Biochemist: The target is the molybdopterin synthase sulfur carrier subunit from Agaricomycetes.

Target sequence: MSNFKPSITVLYFAAASTTVGLTSEVVTIPQSGLPLASLGDLLISLHPNTQLKKVLECSQWSVDAEMVDDPEKLVLRGDEEVAVICPVSGG

Starting minibinder sequence: MSKPKSKPSESEEEKIEALKEQILYLMKELEELKEKDEDDEERAEKYERIKEQAKRIERIYEKFMERRQREQD

A model of the two together, with the target as the first chain:
Amino acid sequence: MSNFKPSITVLYFAAASTTVGLTSEVVTIPQSGLPLASLGDLLISLHPNTQLKKVLECSQWSVDAEMVDDPEKLVLRGDEEVAVICPVSGG
Amino acid sequence: MSKPKSKPSESEEEKIEALKEQILYLMKELEELKEKDEDDEERAEKYERIKEQAKRIERIYEKFMERRQREQD
């Protein structure tokens, strides 16, 4: 019937929020899923000309309010809430 | 200055500190945005956004501490 495209909600804090200009964003992901480790590159491509790449390199992630230790082992399927938790010092 | 080492206790302490710093930062911003005497729509909207951020990061912190405590007990 319809073409369903899964999406997630990304929450930006501190320097991530400052460089992107958003506190939250709904991001479409592939129907096959998106590894959390790949989400950073996707967000950087959505926000070119920002310091987001540098911020993400220093950041930790949470998914559905659970801190993630190894982003390479987690695959986003849709409807997750992903938080970028970066150092408070802005850059 | 980044610490790519994956030591269990240091990694958990770094997460705890990051969450606590975010909570303290957001609480300070809320205190400064307390504007019972202000009629500024922009300030009120910012207050609500920071309040939402604080609620979400606080939930992350609580959930992390509950899980960590269960695993250590």
């Amino acid at each position: 019937m319809s073409n369903f495209k899964p999406s997630i909600t990304v929450l930006y804090f501190a320097a991530a929020s400052t460089t992107v200009g958003l506190t939250s964003e709904v991001v479409t992901i592939p129907q096959s899923g998106l590894p959390l480790a790949s989400l950073g590159d996707l967000l950087i491509s959505l926000h070119p000309n920002t310091q987001l790449k540098k911020v993400l390199e220093c950041s930790q992630w949470s998914v559905d309010a659970e801190m993630v230790d190894d982003p390479e082992k987690l695959v986003l399927r849709g409807d997750e809430e992903v938080a970028v938790i970066c150092p408070v010092s802005g850059g | 200055m980044s610490k790519p080492k994956s030591k269990p206790s240091e990694s958990e302490e770094e997460k705890i500190e990051a969450l606590k710093e975010q909570i303290l930062y957001l609480m300070k911003e809320l205190e400064e945005l307390k504007e019972k005497d202000e009629d500024d729509e922009e300030r009120a909207e910012k207050y609500e956004r920071i309040k939402e951020q604080a609620k979400r990061i606080e939930r992350i912190y609580e959930k992390f501490m509950e899980r960590r405590q269960r695993e250590q007990d």

Structural biologist: All structures and outcomes here are computed predictions, with no experimental confirmation.

Biochemist: The binder's Leu19 touches the target's Met67 and Ile85, Leu26 touches its Phe13, and Arg56 meets its Leu11 and forms a salt bridge with Glu81. Is complex formation favoured by Leu19Tyr + Leu26Pro + Arg56His?

Structural biologist: Disfavoured, by prediction, and no reliable pose emerges. Proline probably disrupts the first helix, but the mutations cannot be judged separately.

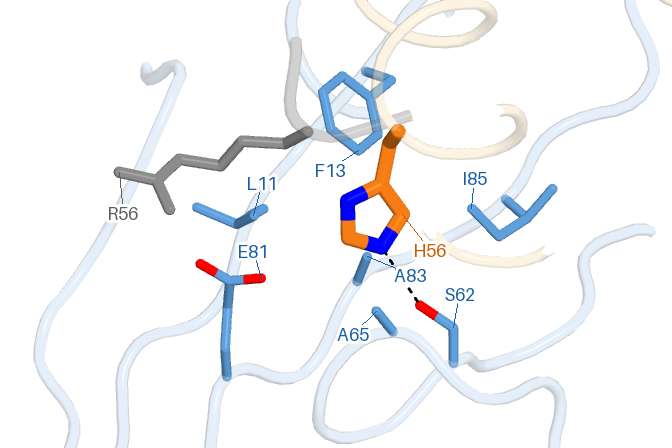
Arg56His near the target's Leu11, Phe13 and Glu81, with the old side chain gray, the new orange and target residues blue. Dashes in these pictures mark polar contacts in a single prediction; the text follows the consensus of the predictions, so the two can differ.

Biochemist: Is binding enhanced by Arg56Leu alone, giving up that salt bridge?

Structural biologist: No, predicted binding is essentially unaltered. Leucine rests against the target's Leu11 and Phe13, suggesting that nonpolar contact can replace the charge pair.

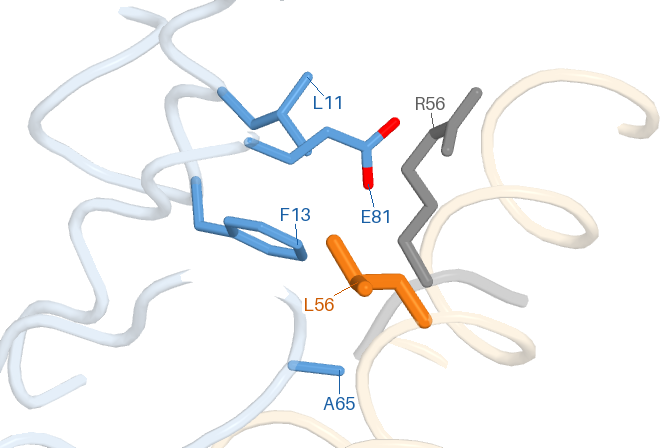
Arg56Leu beside the target's Leu11, Phe13 and Glu81.

Biochemist: Lys63, on the second helix, touches the target's Ala65, hydrogen-bonds to its Asp64 backbone and pairs with Glu66. Is Lys63Arg bad news?

Structural biologist: Neither good nor bad, as modelled. Arginine keeps those interactions and leans on Glu66, so either positive residue seems suitable. The starting design remains the baseline.

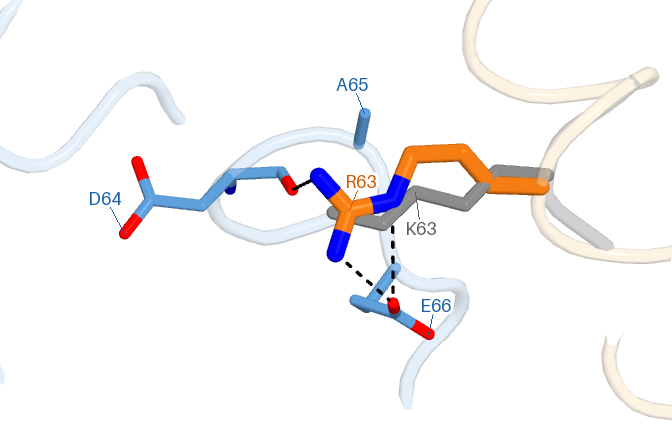
Lys63Arg with the target's Asp64, Ala65 and Glu66.

Biochemist: On the first helix, Glu17 has no steady partner, Glu21 touches the target's Val88, and Leu26 its Phe13. Does Glu17Val + Glu21Thr + Leu26Tyr weaken the hold?

Structural biologist: No, the predicted hold becomes firmer, making this the baseline. Thr21 nestles against the target's Pro87, Val88 and Ser89, hydrogen-bonding to the Pro87 backbone. Tyr26 keeps Phe13 and hydrogen-bonds to the Ala14 backbone, while Val17 makes no steady contact. Both hydroxyls may help by anchoring target loops, though neither is tested alone.

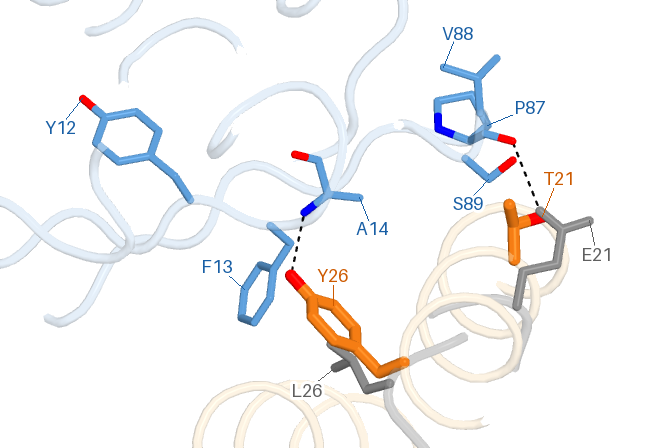
Glu21Thr and Leu26Tyr with the target's Phe13, Ala14, Pro87 and Val88.

Biochemist: Ala18, like Thr21, lies against the target's Pro87, and Ile57 touches its Phe13 and Ile85. Is binding lost with Ala18Lys + Thr21Met + Ile57Val?

Structural biologist: Yes, predicted binding declines sharply. Lys18 meets the target's Gln60 instead, Met21 only grazes Val88 and loses the hydrogen bond, and the shorter Val57 misses Ile85. Any of these losses could contribute.

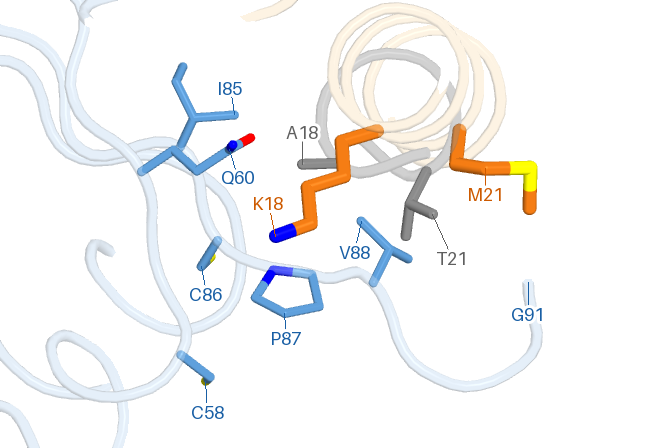
Ala18Lys and Thr21Met near the target's Gln60, Pro87 and Val88.

Biochemist: Gln22 hydrogen-bonds to the target's backbone at Cys86 and Val88. Should we expect improvement from Gln22Asn?

Structural biologist: Yes, improvement is expected, and this becomes the baseline. Asn22 keeps only the Cys86 bond, while the binder's Thr21 switches its bond to Val88 and Tyr25 gains contact there. The shorter amide may let this loop settle better against the helix.

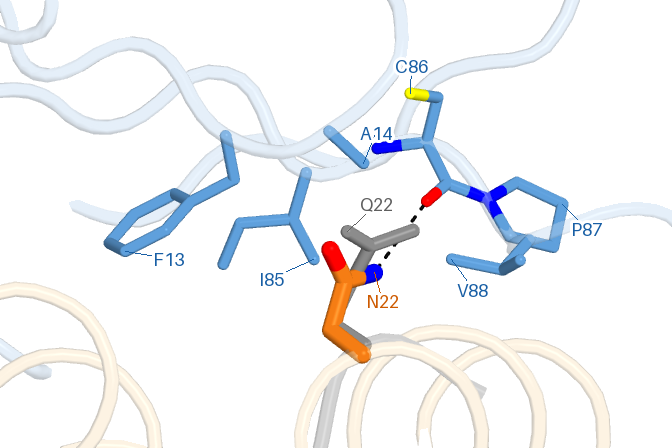
Gln22Asn beside the target's Cys86, Pro87 and Val88.

Biochemist: Ser11 has no steady partner, Val17 now brushes the target's Pro87, and Lys63 still engages its Asp64, Ala65 and Glu66. Is complex formation favoured by Ser11Gln + Val17His + Lys63Arg?

Structural biologist: Favoured, in the prediction, so all three enter the baseline. His17 sits against Pro87, Gln11 stays free, and Arg63 keeps Ala65 and Glu66 but loses the Asp64 bond. Since Lys63Arg alone was neutral earlier, histidine's ring meeting proline is a plausible, unproven explanation.

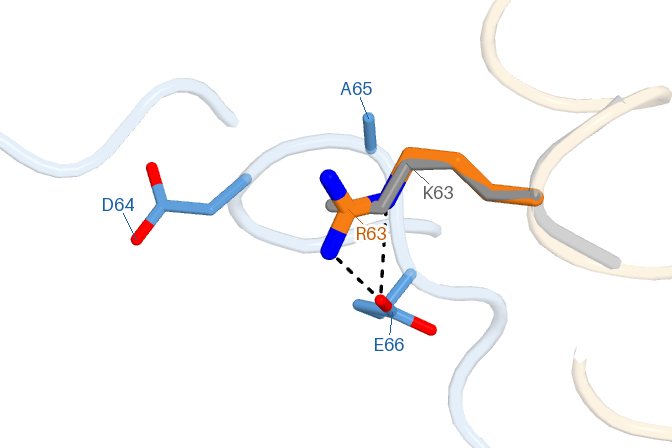
Lys63Arg alongside the target's Asp64, Ala65 and Glu66.

Biochemist: Gln69, late in the second helix, has no lasting target contact. Does Gln69Ala enhance binding?

Structural biologist: No, computed binding is essentially unchanged. Alanine makes no contact either, so the baseline stays.

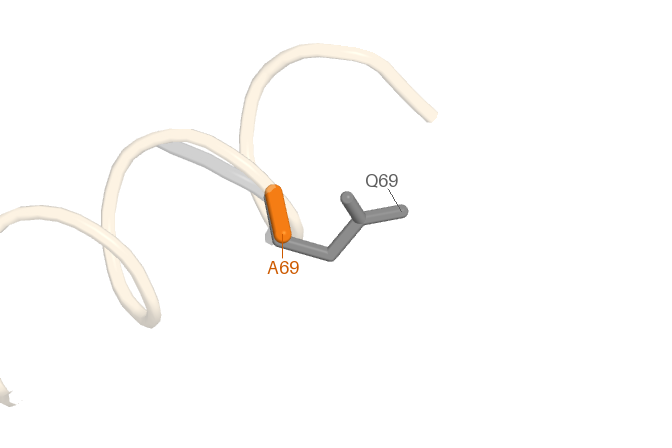
Gln69Ala, with no target residue close enough to draw.

Biochemist: Lys15 touches the target's Gln60 and Met67 and pairs with Asp69. Thr21 bonds to its Val88 backbone, and Gln53 to its Tyr12 backbone. Is Lys15Asn + Thr21Met + Gln53Leu bad news?

Structural biologist: Yes, very bad news for predicted binding. Asn15 keeps only Met67, Met21 touches Val88, and Leu53 retains glutamine's contacts with the target's Phe13 and Thr23. The salt bridge and both hydrogen bonds disappear, suggesting that packing cannot replace these polar links collectively.

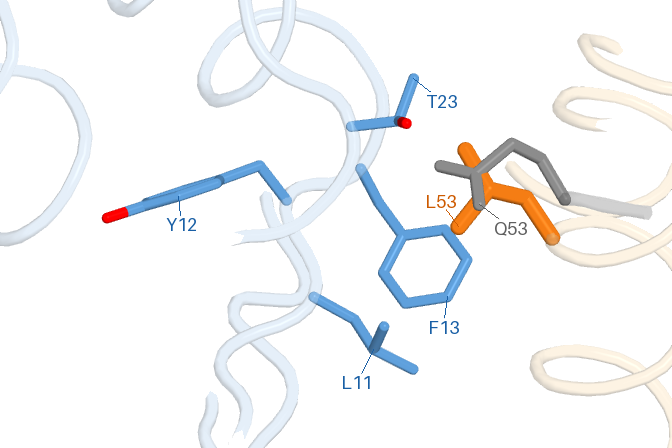
Gln53Leu among the target's Leu11, Tyr12, Phe13 and Thr23.

Biochemist: Met1, at the binder's tip, has no steady partner. Does Met1Gln reduce the hold?

Structural biologist: No, the modelled hold is unaffected. Glutamine also stays clear of the target.

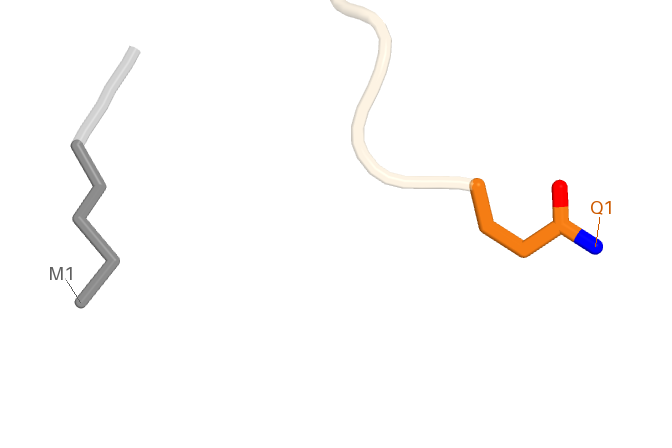
Met1Gln, with the old binder laid onto the new pose and no target residue within drawing range.

Biochemist: Lys15 pairs with the target's Asp69, Leu24 has no steady partner, and Arg56 now lies on its Leu11 and Phe13. Is binding lost with Lys15Phe + Leu24Ala + Arg56Leu?

Structural biologist: Yes, predicted binding declines. Phe15 touches the target's Gln60, Ser62 and Met67 but cannot form the salt bridge. Ala24 stays free and Leu56 keeps both contacts. The pose shifts, and the binder's Leu19 loses Met67 and Thr21 its hydrogen bond, perhaps to accommodate the ring.

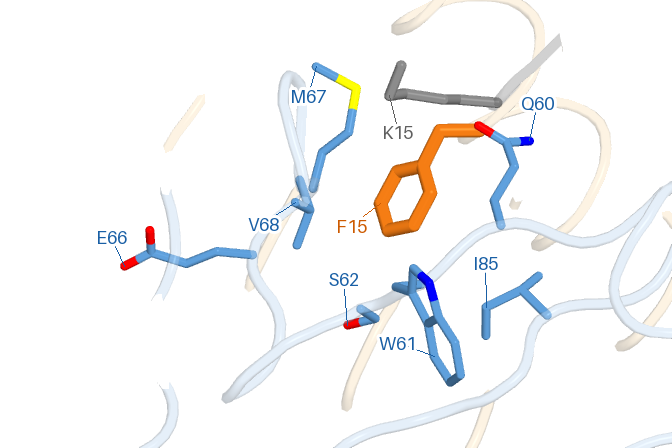
Lys15Phe near the target's Gln60, Ser62 and Met67.

Biochemist: Glu14 only skims the target's Gln60. Should we expect improvement from Glu14Arg + Lys15Phe + Arg56Leu?

Structural biologist: No, expect a decline. Arg14 still only skims Gln60, and Leu56 keeps just Phe13. Phe15 reaches as far as the target's Ile85, but the salt bridge goes and Leu19 again loses Met67. Since Arg56Leu alone was neutral earlier, Lys15Phe is the likelier cause in both designs.

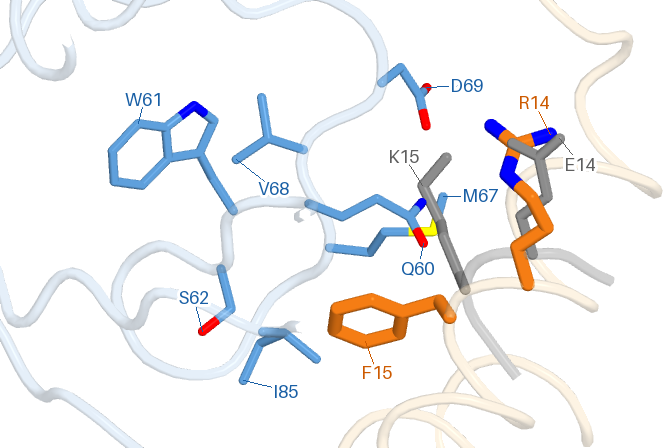
Lys15Phe and Glu14Arg near the target's Gln60, Met67, Asp69 and Ile85.

Biochemist: Lys15 and Arg63 pair with the target's Asp69 and Glu66, respectively, and Thr21 bonds to its Val88. Is complex formation favoured by Lys15Arg + Thr21Trp + Arg63Lys?

Structural biologist: Strongly disfavoured, as modelled. Both salt bridges survive, and Arg15 adds a hydrogen bond to the target's Gln60. Trp21 touches Ala14 and Val88 without threonine's hydrogen bond, and the binder's Tyr25 loses Val88. That points to tryptophan, without isolating it.

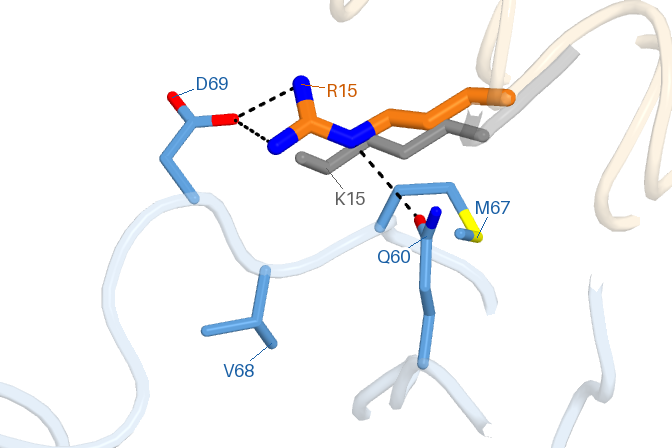
Lys15Arg with the target's Gln60, Met67 and Asp69.

Biochemist: Ser2, Glu35 and Glu45 all lack steady target contacts. Is binding enhanced by Ser2Asn + Glu35Ala + Glu45Arg?

Structural biologist: No, it is predicted to stay about the same. The replacements also miss the target, which probably explains why the charge changes matter little.

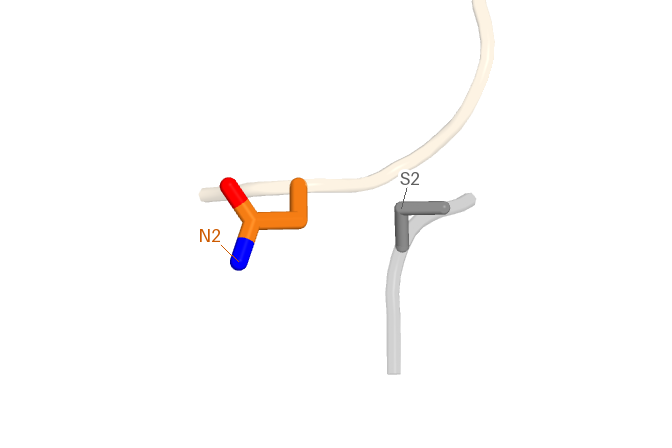
Ser2Asn, with the old binder overlaid on the new pose and no target residue near enough to show.

Biochemist: Lys55, on the second helix, has no steady partner. Is Lys55Arg bad news?

Structural biologist: Neither good nor bad, by prediction. Arginine preserves the charge and likewise finds no partner.

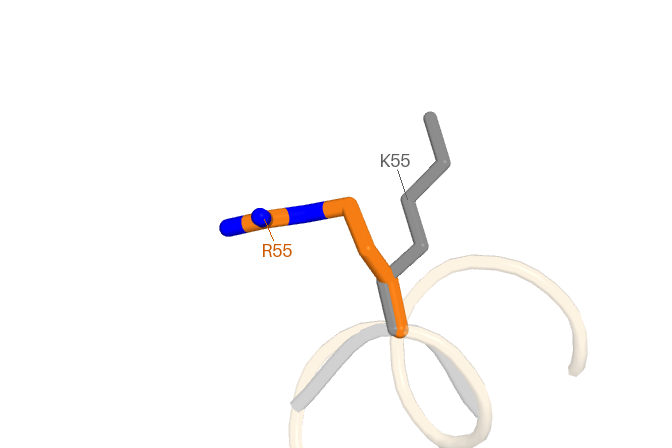
Lys55Arg, with no target residue close enough to appear.

Biochemist: Leu19 rests on the target's Met67 and Ile85. Does Leu19Ala weaken the hold?

Structural biologist: Yes, the predicted hold is greatly reduced, leaving no trustworthy pose. Alanine is probably too small to cover that hydrophobic patch. The design containing Leu19Tyr also lacked a reliable pose, so size alone may not suffice.

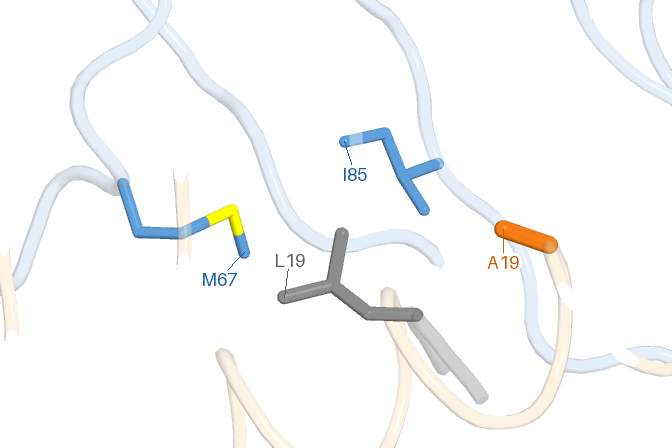
Leu19Ala, laid onto the baseline's pose, beside the target's Met67 and Ile85.

Biochemist: Which design comes out best?

Structural biologist: The one carrying Ser11Gln + Glu17His + Glu21Thr + Gln22Asn + Leu26Tyr + Lys63Arg. Its predicted binding is far better than the starting design's, with a confidently modelled interface.

Final sequence: MSKPKSKPSEQEEEKIHALKTNILYYMKELEELKEKDEDDEERAEKYERIKEQAKRIERIYERFMERRQREQD

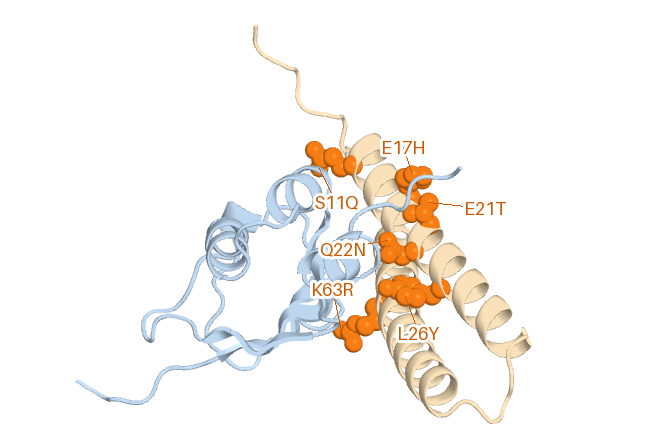
The final complex, with the target pale blue, the binder pale orange and side chains differing from the start as orange spheres.

Biochemist: What does this target want from a binder?

Structural biologist: The predictions favour a hydrophobic centre, with the binder's Leu19, Ile57, Ile60 and Phe64 covering the target's Phe13, Met67 and Ile85. Only Leu19 among these is tested alone.

Along the target's loop from Cys86 to Val88, they favour short polar residues that bond to backbone, Thr21 and Asn22, with the binder's His17, Ala18 and Tyr25 packing alongside. Tyr26 and Gln53 add backbone bonds at the target's Ala14 and Tyr12.

Positive side chains suit its acidic edge: Lys15 and Arg67 meet the target's Asp69, and lysine or arginine at binder position 63 meets Glu66. Position 56 accepted arginine or leucine in the starting design, and changes confined to positions off the interface make little difference.

The predictions argue against shrinking Leu19 and, less certainly because mutations came in groups, against methionine or tryptophan at 21, uncharged residues at 15, and proline within the first helix.